# Recognizing a mixed polar and nonpolar site on a WHG domain

A surface that mixes oily and charged side chains poses two problems at once: a binder must shield the nonpolar groups from water while leaving the charges either solvated or suitably paired. The target here, a WHG domain-containing protein from *Bifidobacterium*, presented such a surface to a helical minibinder of 86 residues.

Target sequence: MGTGERLLRGDHLRASMDSGRWPRYMASGMGYITFAKTEPHLFSMLFMCDQSRDQRKRMELQLQPIIELIVRQLGMSADTATAFHMHMWIHVHGIASMIVTHYLDWDEQHIVDALSVEFHALSASIANQQGSGGVQ

Starting binder: MKLKELLKKYGNQKDFDGYQFSDSFKRVFKILAENIDDKTNDFIEFIIVRLANVLEKEYKKNPKAKVLKELIDGIEEYLEEVKAAA

A model of the two together, with the target as the first chain:
């Protein structure tokens, strides 16, 4: 059996998917990066391919529940929540891609810490912009 | 046929109507079949959406491969069911 089945059945990814160990938004990011670590060839096939306009429509529809979650939980407008999510997923994808290409060899704790720092920094930056007229 | 059963079917066979899925495709099908019922996060749907995109590119190259169309249609039906349940 391949590493993907072991990963999803009991290794790092299953723990992220099966528990409330992480908030749902963080769990999706952890799952993405863990998949890249354990199935780098599958990650390349699925997530590092050409994302033409026609293929993006399906991905945009998938984003809507995530954006609504951010709006509810963080009190952002829909446009702001979309930008927040884009920043976060560029960061998540960057980590995943750098792991696949062996620039990074981070363990789970390092990944969690990096995502937490990025999440809180972006949240704080948006709060300052809304409250004080923002820093450009 | 429901997406989970399609994934099981195509994860275990080598040739369907003259079209052969790569080992990478079969491994994705198996991973998804094992995990498609887990609704505690959104990551599996990310994989399903990306798989549909990759299958559509393959279908454009092989428009007579009915198995590709069947999988794409099964994914779209699954995504509609998930949206309707939300």

All structures and outcomes came from computational prediction and assessment of the interface, and none was measured. Each trial mutated the running best, which was initially the starting binder.

## The Arg58 edge and the central patch

In the first trial, Glu56Lys/Lys57Thr gave what was predicted to be a worse binder. Glu56, on the binder's third helix, had formed a salt bridge with target Arg58, and lysine put a like charge there instead. Binder Lys57 had rested against target Gln55, whereas threonine only grazed target Ser52, and the binder shifted on the target. Repulsion was a plausible cause, although the two mutations were not separated.

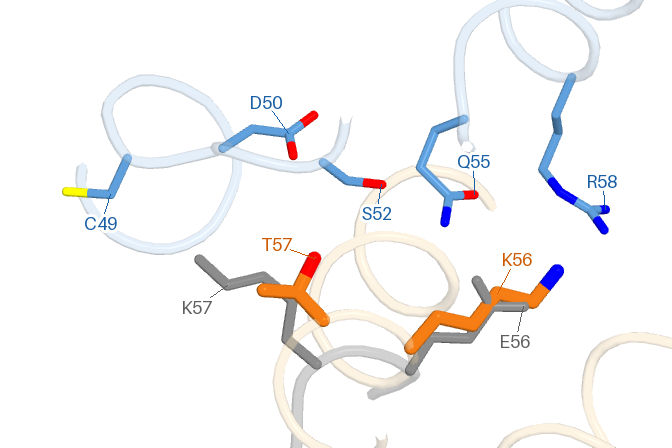
Glu56Lys/Lys57Thr near target Ser52, Gln55 and Arg58, with old side chains in gray, new ones in orange and target residues in blue. In every panel, a dashed line is a polar contact in that particular model; the text follows the consensus of the predictions, so the two can differ.

Arg50Glu brought a predicted impairment. Also on the third helix, Arg50 had lain against target Leu46, Phe47 and Met59. The shorter glutamate no longer reached Met59, and binder Asn53 lost a backbone hydrogen bond to target Gln55. Both reduced reach and reversed charge may have mattered.

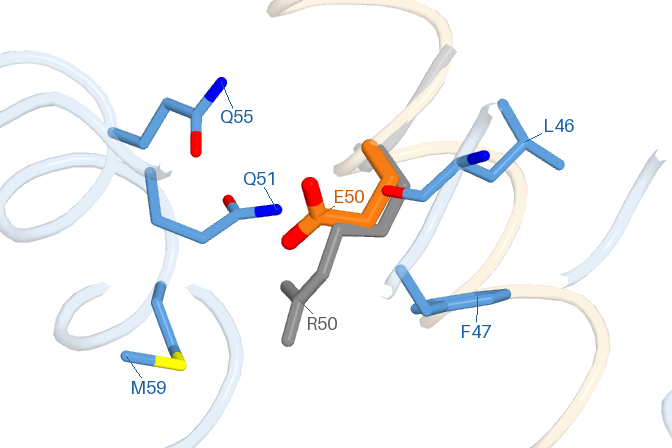
Arg50Glu beside target Leu46, Phe47 and Met59.

The Ile47Leu variant was expected to bind about as well as the running best and was not kept. Either isomer at this third-helix position met target Phe35 and Phe47, suggesting that these rings accepted a medium-sized aliphatic group regardless of where it branched.

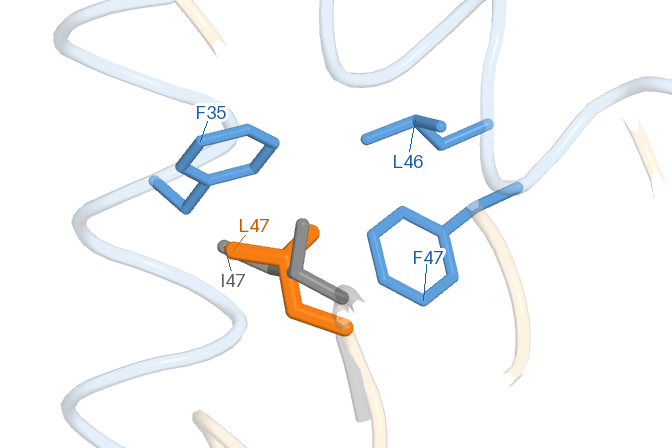
Ile47Leu beside target Phe35, Leu46 and Phe47.

## The second helix, the loop and the aromatic contacts

Arg27Trp yielded a poorer binder in the prediction. From the second helix, Arg27 had paired with target Glu39 while leaning on target Leu42. Tryptophan preserved the nonpolar contact but could not replace the salt bridge, and neighbouring binder Val28 lost touch with target Leu46. A larger hydrophobic surface apparently did not compensate for the charge pair.

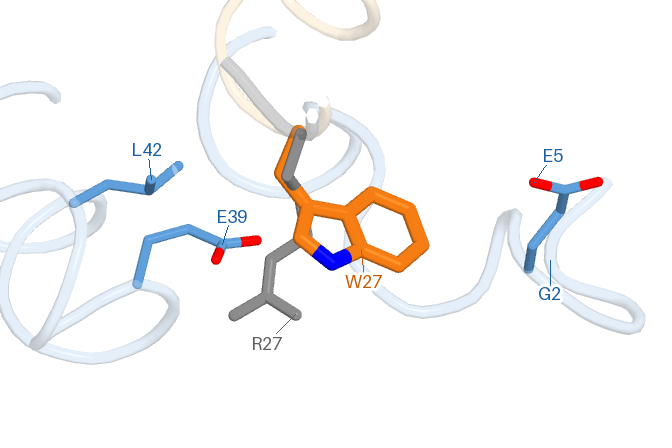
Arg27Trp near target Glu39 and Leu42.

For Phe43Ser, the computed effect was an impairment. The phenylalanine, early in the third helix, had nestled among target Leu13, Gly31, Tyr32 and Phe35, where glycine's lack of a side chain presumably left room for a ring. Serine made only glancing contact with target Leu8 and Gly31. The binder moved and its Ile47 parted from target Phe35, consistent with the ring having served as an anchor.

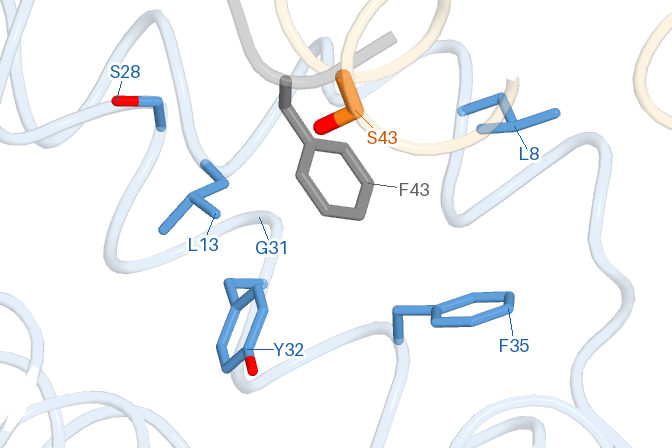
Phe43Ser among target Leu13, Gly31, Tyr32 and Phe35.

Thr40Glu was predicted to leave the binder about as able to bind as before. This loop threonine had scarcely reached target Arg24, and glutamate merely brushed target Arg14, Met17 and Arg24. No salt bridge formed despite the nearby arginines, which may explain why the added charge mattered little.

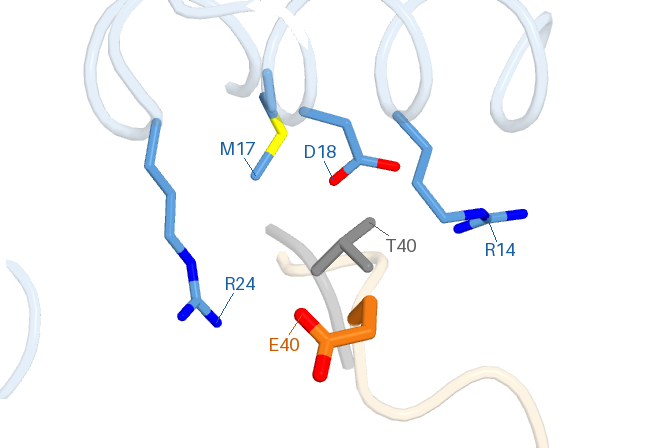
Thr40Glu near target Arg14, Met17 and Arg24.

Phe46Leu was modelled as a neutral change. On the third helix, binder Phe46 had touched target Phe47, Gln62, Ile66 and Trp89. Leucine retained the first two and exchanged the others for target Tyr32, so a nonpolar side chain seemed sufficient without aromaticity. The starting binder remained the running best.

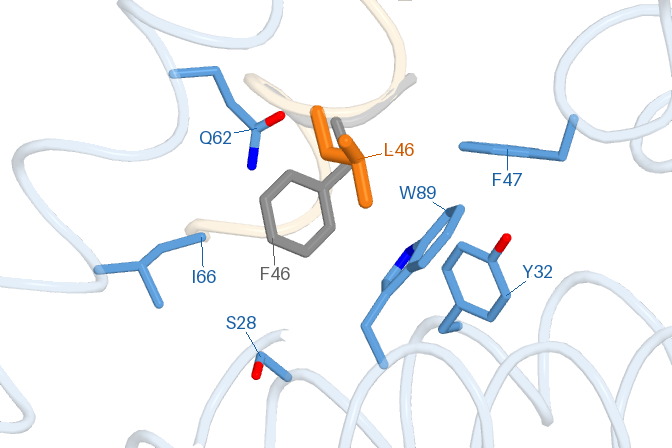
Phe46Leu among target Tyr32, Phe47, Gln62, Ile66 and Trp89.

## Around target Gln55 and Arg58

Ser24Met/Asn53Ser amounted to a predicted loss of affinity. On the second helix, methionine extended the serine's contact with target Met45 to target His41 and Leu42. On the third, Asn53 had hydrogen-bonded to target Gln55 and Arg58, whereas serine bonded only to Gln55. The thinner polar network may have outweighed the added packing, but neither mutation was tested alone.

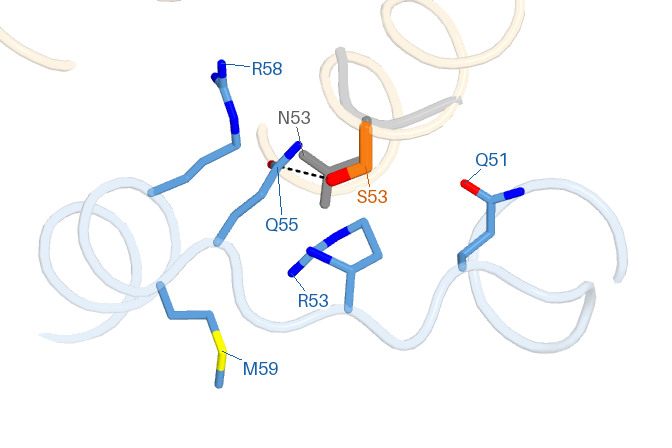
Asn53Ser near target Gln55 and Arg58.

The Ile47Leu/Glu76Asp variant was expected to bind better, and it became the running best. Binder Leu47 met target Leu46 as well as Phe35 and Phe47, while Asp76, on the fourth helix, maintained the glutamate's salt bridge to target Arg58 with a shorter side chain. Binder Asn53 traded a hydrogen bond to target Arg58 for one to Gln55. Because Ile47Leu alone had been neutral, the gain probably arose from Glu76Asp or from the combination.

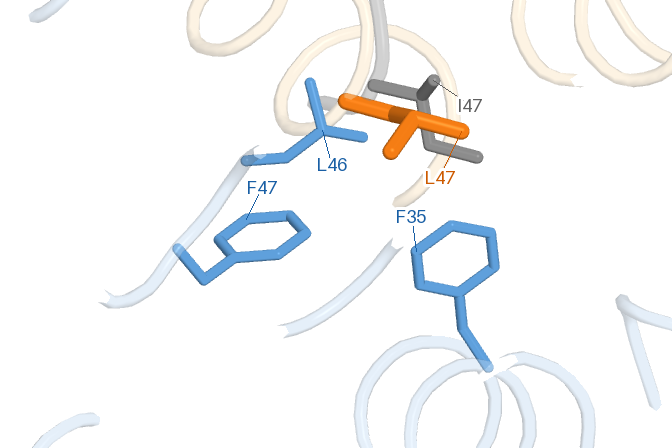
Ile47Leu, from the paired mutation, beside target Phe35, Leu46 and Phe47.

Ala52Gln produced a far worse binder by prediction. The third-helix alanine had sat against target Arg58, and glutamine formed a hydrogen bond to it. Elsewhere, however, hydrogen bonds were lost between binder Asp42 and target Ser28 and between binder Asn53 and target Gln55. The position may have had little room for a longer side chain, though the contacts did not fully explain so large a decline.

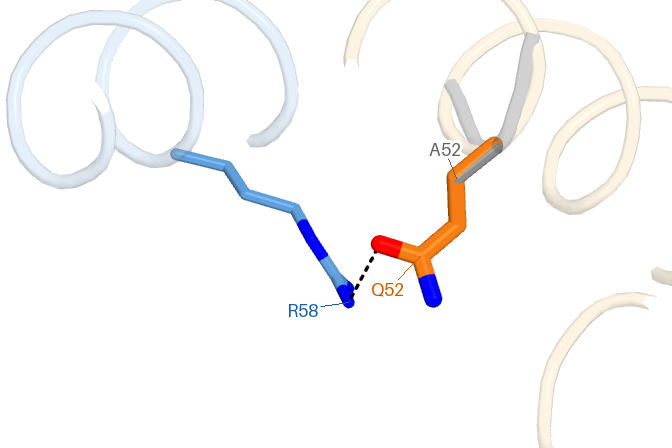
Ala52Gln beside target Arg58, with the old binder superimposed on the new pose.

Asn41Asp/Ile72Arg registered as a computed impairment. In the binder's loop, Asn41 had touched target Ala27, while aspartate met target Met17 and formed a salt bridge with Arg14. On the fourth helix, Ile72 had lain just within reach of target Arg58, and arginine pressed a positive charge against it. That repulsion may have outweighed the new bridge, although the paired trial could not establish this.

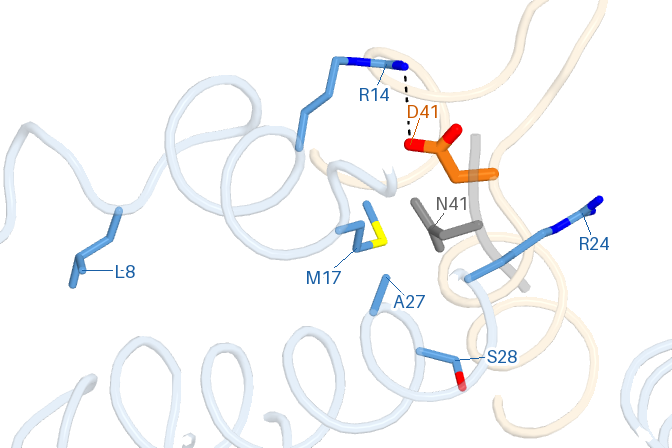
Asn41Asp near target Arg14, Met17 and Ala27.

## The central patch and its polar border

Arg50Trp was expected to leave the binder less able to hold the target. In the running best, Arg50 lay along target Leu46 and Phe47 and hydrogen-bonded to target Gln51. Tryptophan contacted target Phe47, Gln51, Met59 and Trp89 but gave up Leu46 and the hydrogen bond. Together with the glutamate result, this suggested a preference for a long, flexible chain with a positive tip.

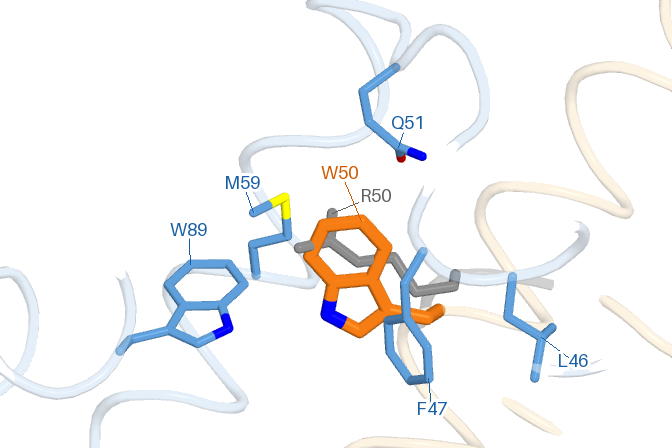
Arg50Trp among target Leu46, Phe47, Gln51, Met59 and Trp89.

Val28Gly/Leu47Phe gave a much weaker binder in the model. On the second helix, Val28 had covered target Leu42 and Leu46, but glycine hardly reached Leu42. At binder position 47, phenylalanine kept target Phe35 and Leu46 while exchanging target Phe47 for Leu42, and the binder changed position. Lost packing, glycine's poor helix propensity and crowding by the ring could each have contributed.

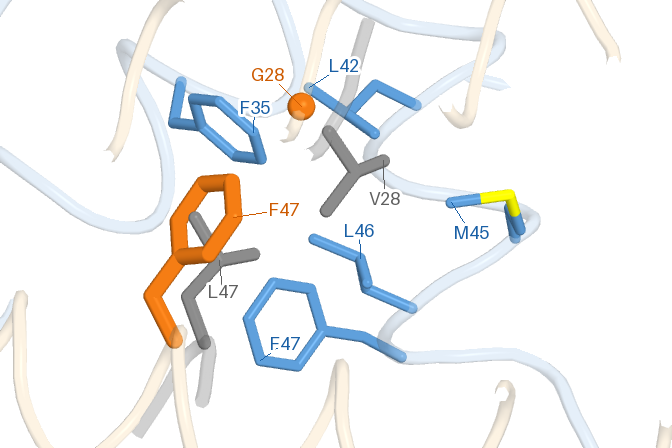
Val28Gly/Leu47Phe against target Phe35, Leu42, Leu46 and Phe47.

With Val28Ser/Asn53Leu, the predicted impairment was large. Serine only skimmed target Leu42 and Met45, giving up the valine's close packing. Leucine lay against target Gln55, Arg58 and Met59 without the asparagine's hydrogen bond to Gln55, and the binder settled differently. Both Val28 replacements thus accompanied steep declines, although each came with a second mutation.

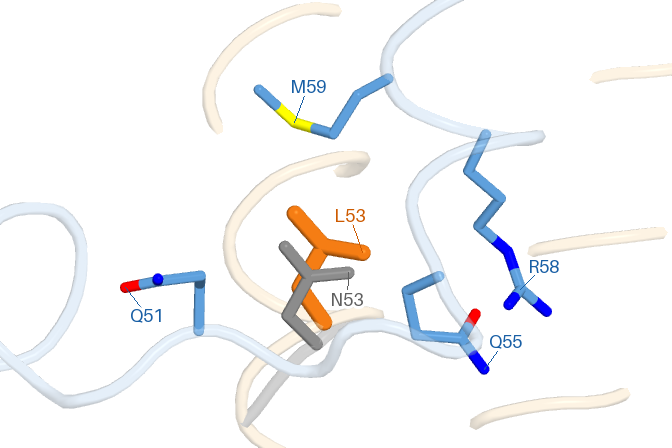
Asn53Leu near target Gln55, Arg58 and Met59.

Glu45Asn was predicted to make the binder better able to bind, and it was carried into the running best. Both side chains at this third-helix position made only marginal contact with target Gln62. Neighbouring binder Phe46 gained contact with target Met59, but hydrogen bonds to target Ser28 and Gln55 disappeared, so the contacts offered no clear explanation.

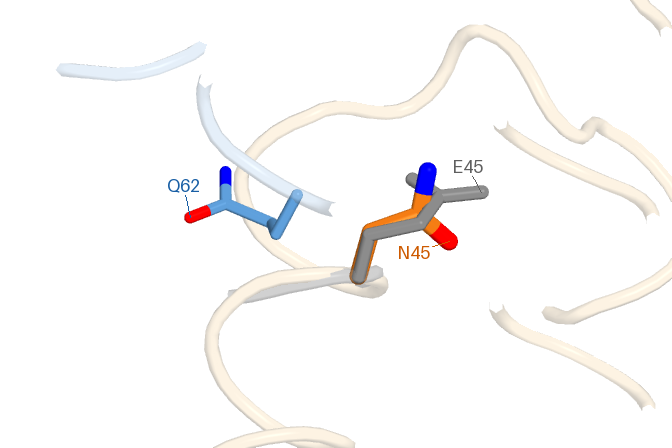
Glu45Asn near target Gln62.

Arg50Lys was computed to be roughly neutral, and arginine was retained. Lysine preserved the packing against target Leu46, Phe47 and Gln51 and the hydrogen bond to Gln51. It lacked the salt bridge to target Asp54 and the hydrogen bond to the backbone of target Leu46 that arginine made in this running best, so those interactions appeared dispensable.

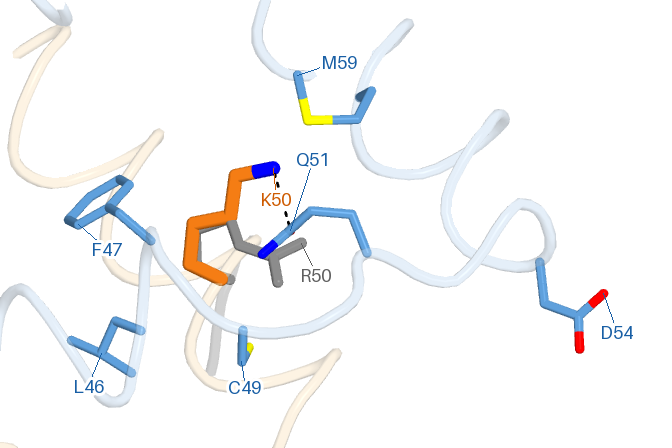
Arg50Lys among target Leu46, Phe47, Gln51 and Asp54.

## The interface as a whole

The best design overall carried Glu45Asn/Ile47Leu/Glu76Asp. It was predicted to bind far better than the starting binder, and its interface was modelled with confidence.

Final binder: MKLKELLKKYGNQKDFDGYQFSDSFKRVFKILAENIDDKTNDFINFLIVRLANVLEKEYKKNPKAKVLKELIDGIDEYLEEVKAAA

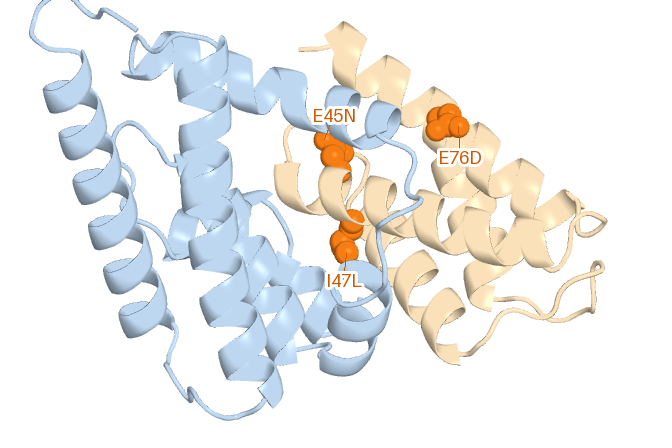
The final complex, with the target in pale blue, the binder in pale orange and the side chains of Glu45Asn/Ile47Leu/Glu76Asp as orange spheres.

The predictions favored a nonpolar core built from binder Phe43 over target Gly31, Tyr32 and Phe35, phenylalanine or leucine at binder position 46, and leucine or isoleucine at 47. Binder position 50 was best served by arginine or lysine, crossing target Leu46 and Phe47 to reach Gln51. Paired mutations also suggested keeping binder Val28 against target Leu42 and Leu46, and binder Asn53 as a hydrogen-bond partner for target Gln55.

Around this core, the predictions favored complementary charge: binder Arg27 opposite target Glu39, and binder Glu56 and Asp76 around target Arg58, with the small binder Ala52 alongside. They disfavored designs that brought positive charge near target Arg58, reduced binder positions 28 or 43 to very small residues, lengthened position 52 to glutamine, or exchanged the arginine at 27 or 50 for tryptophan.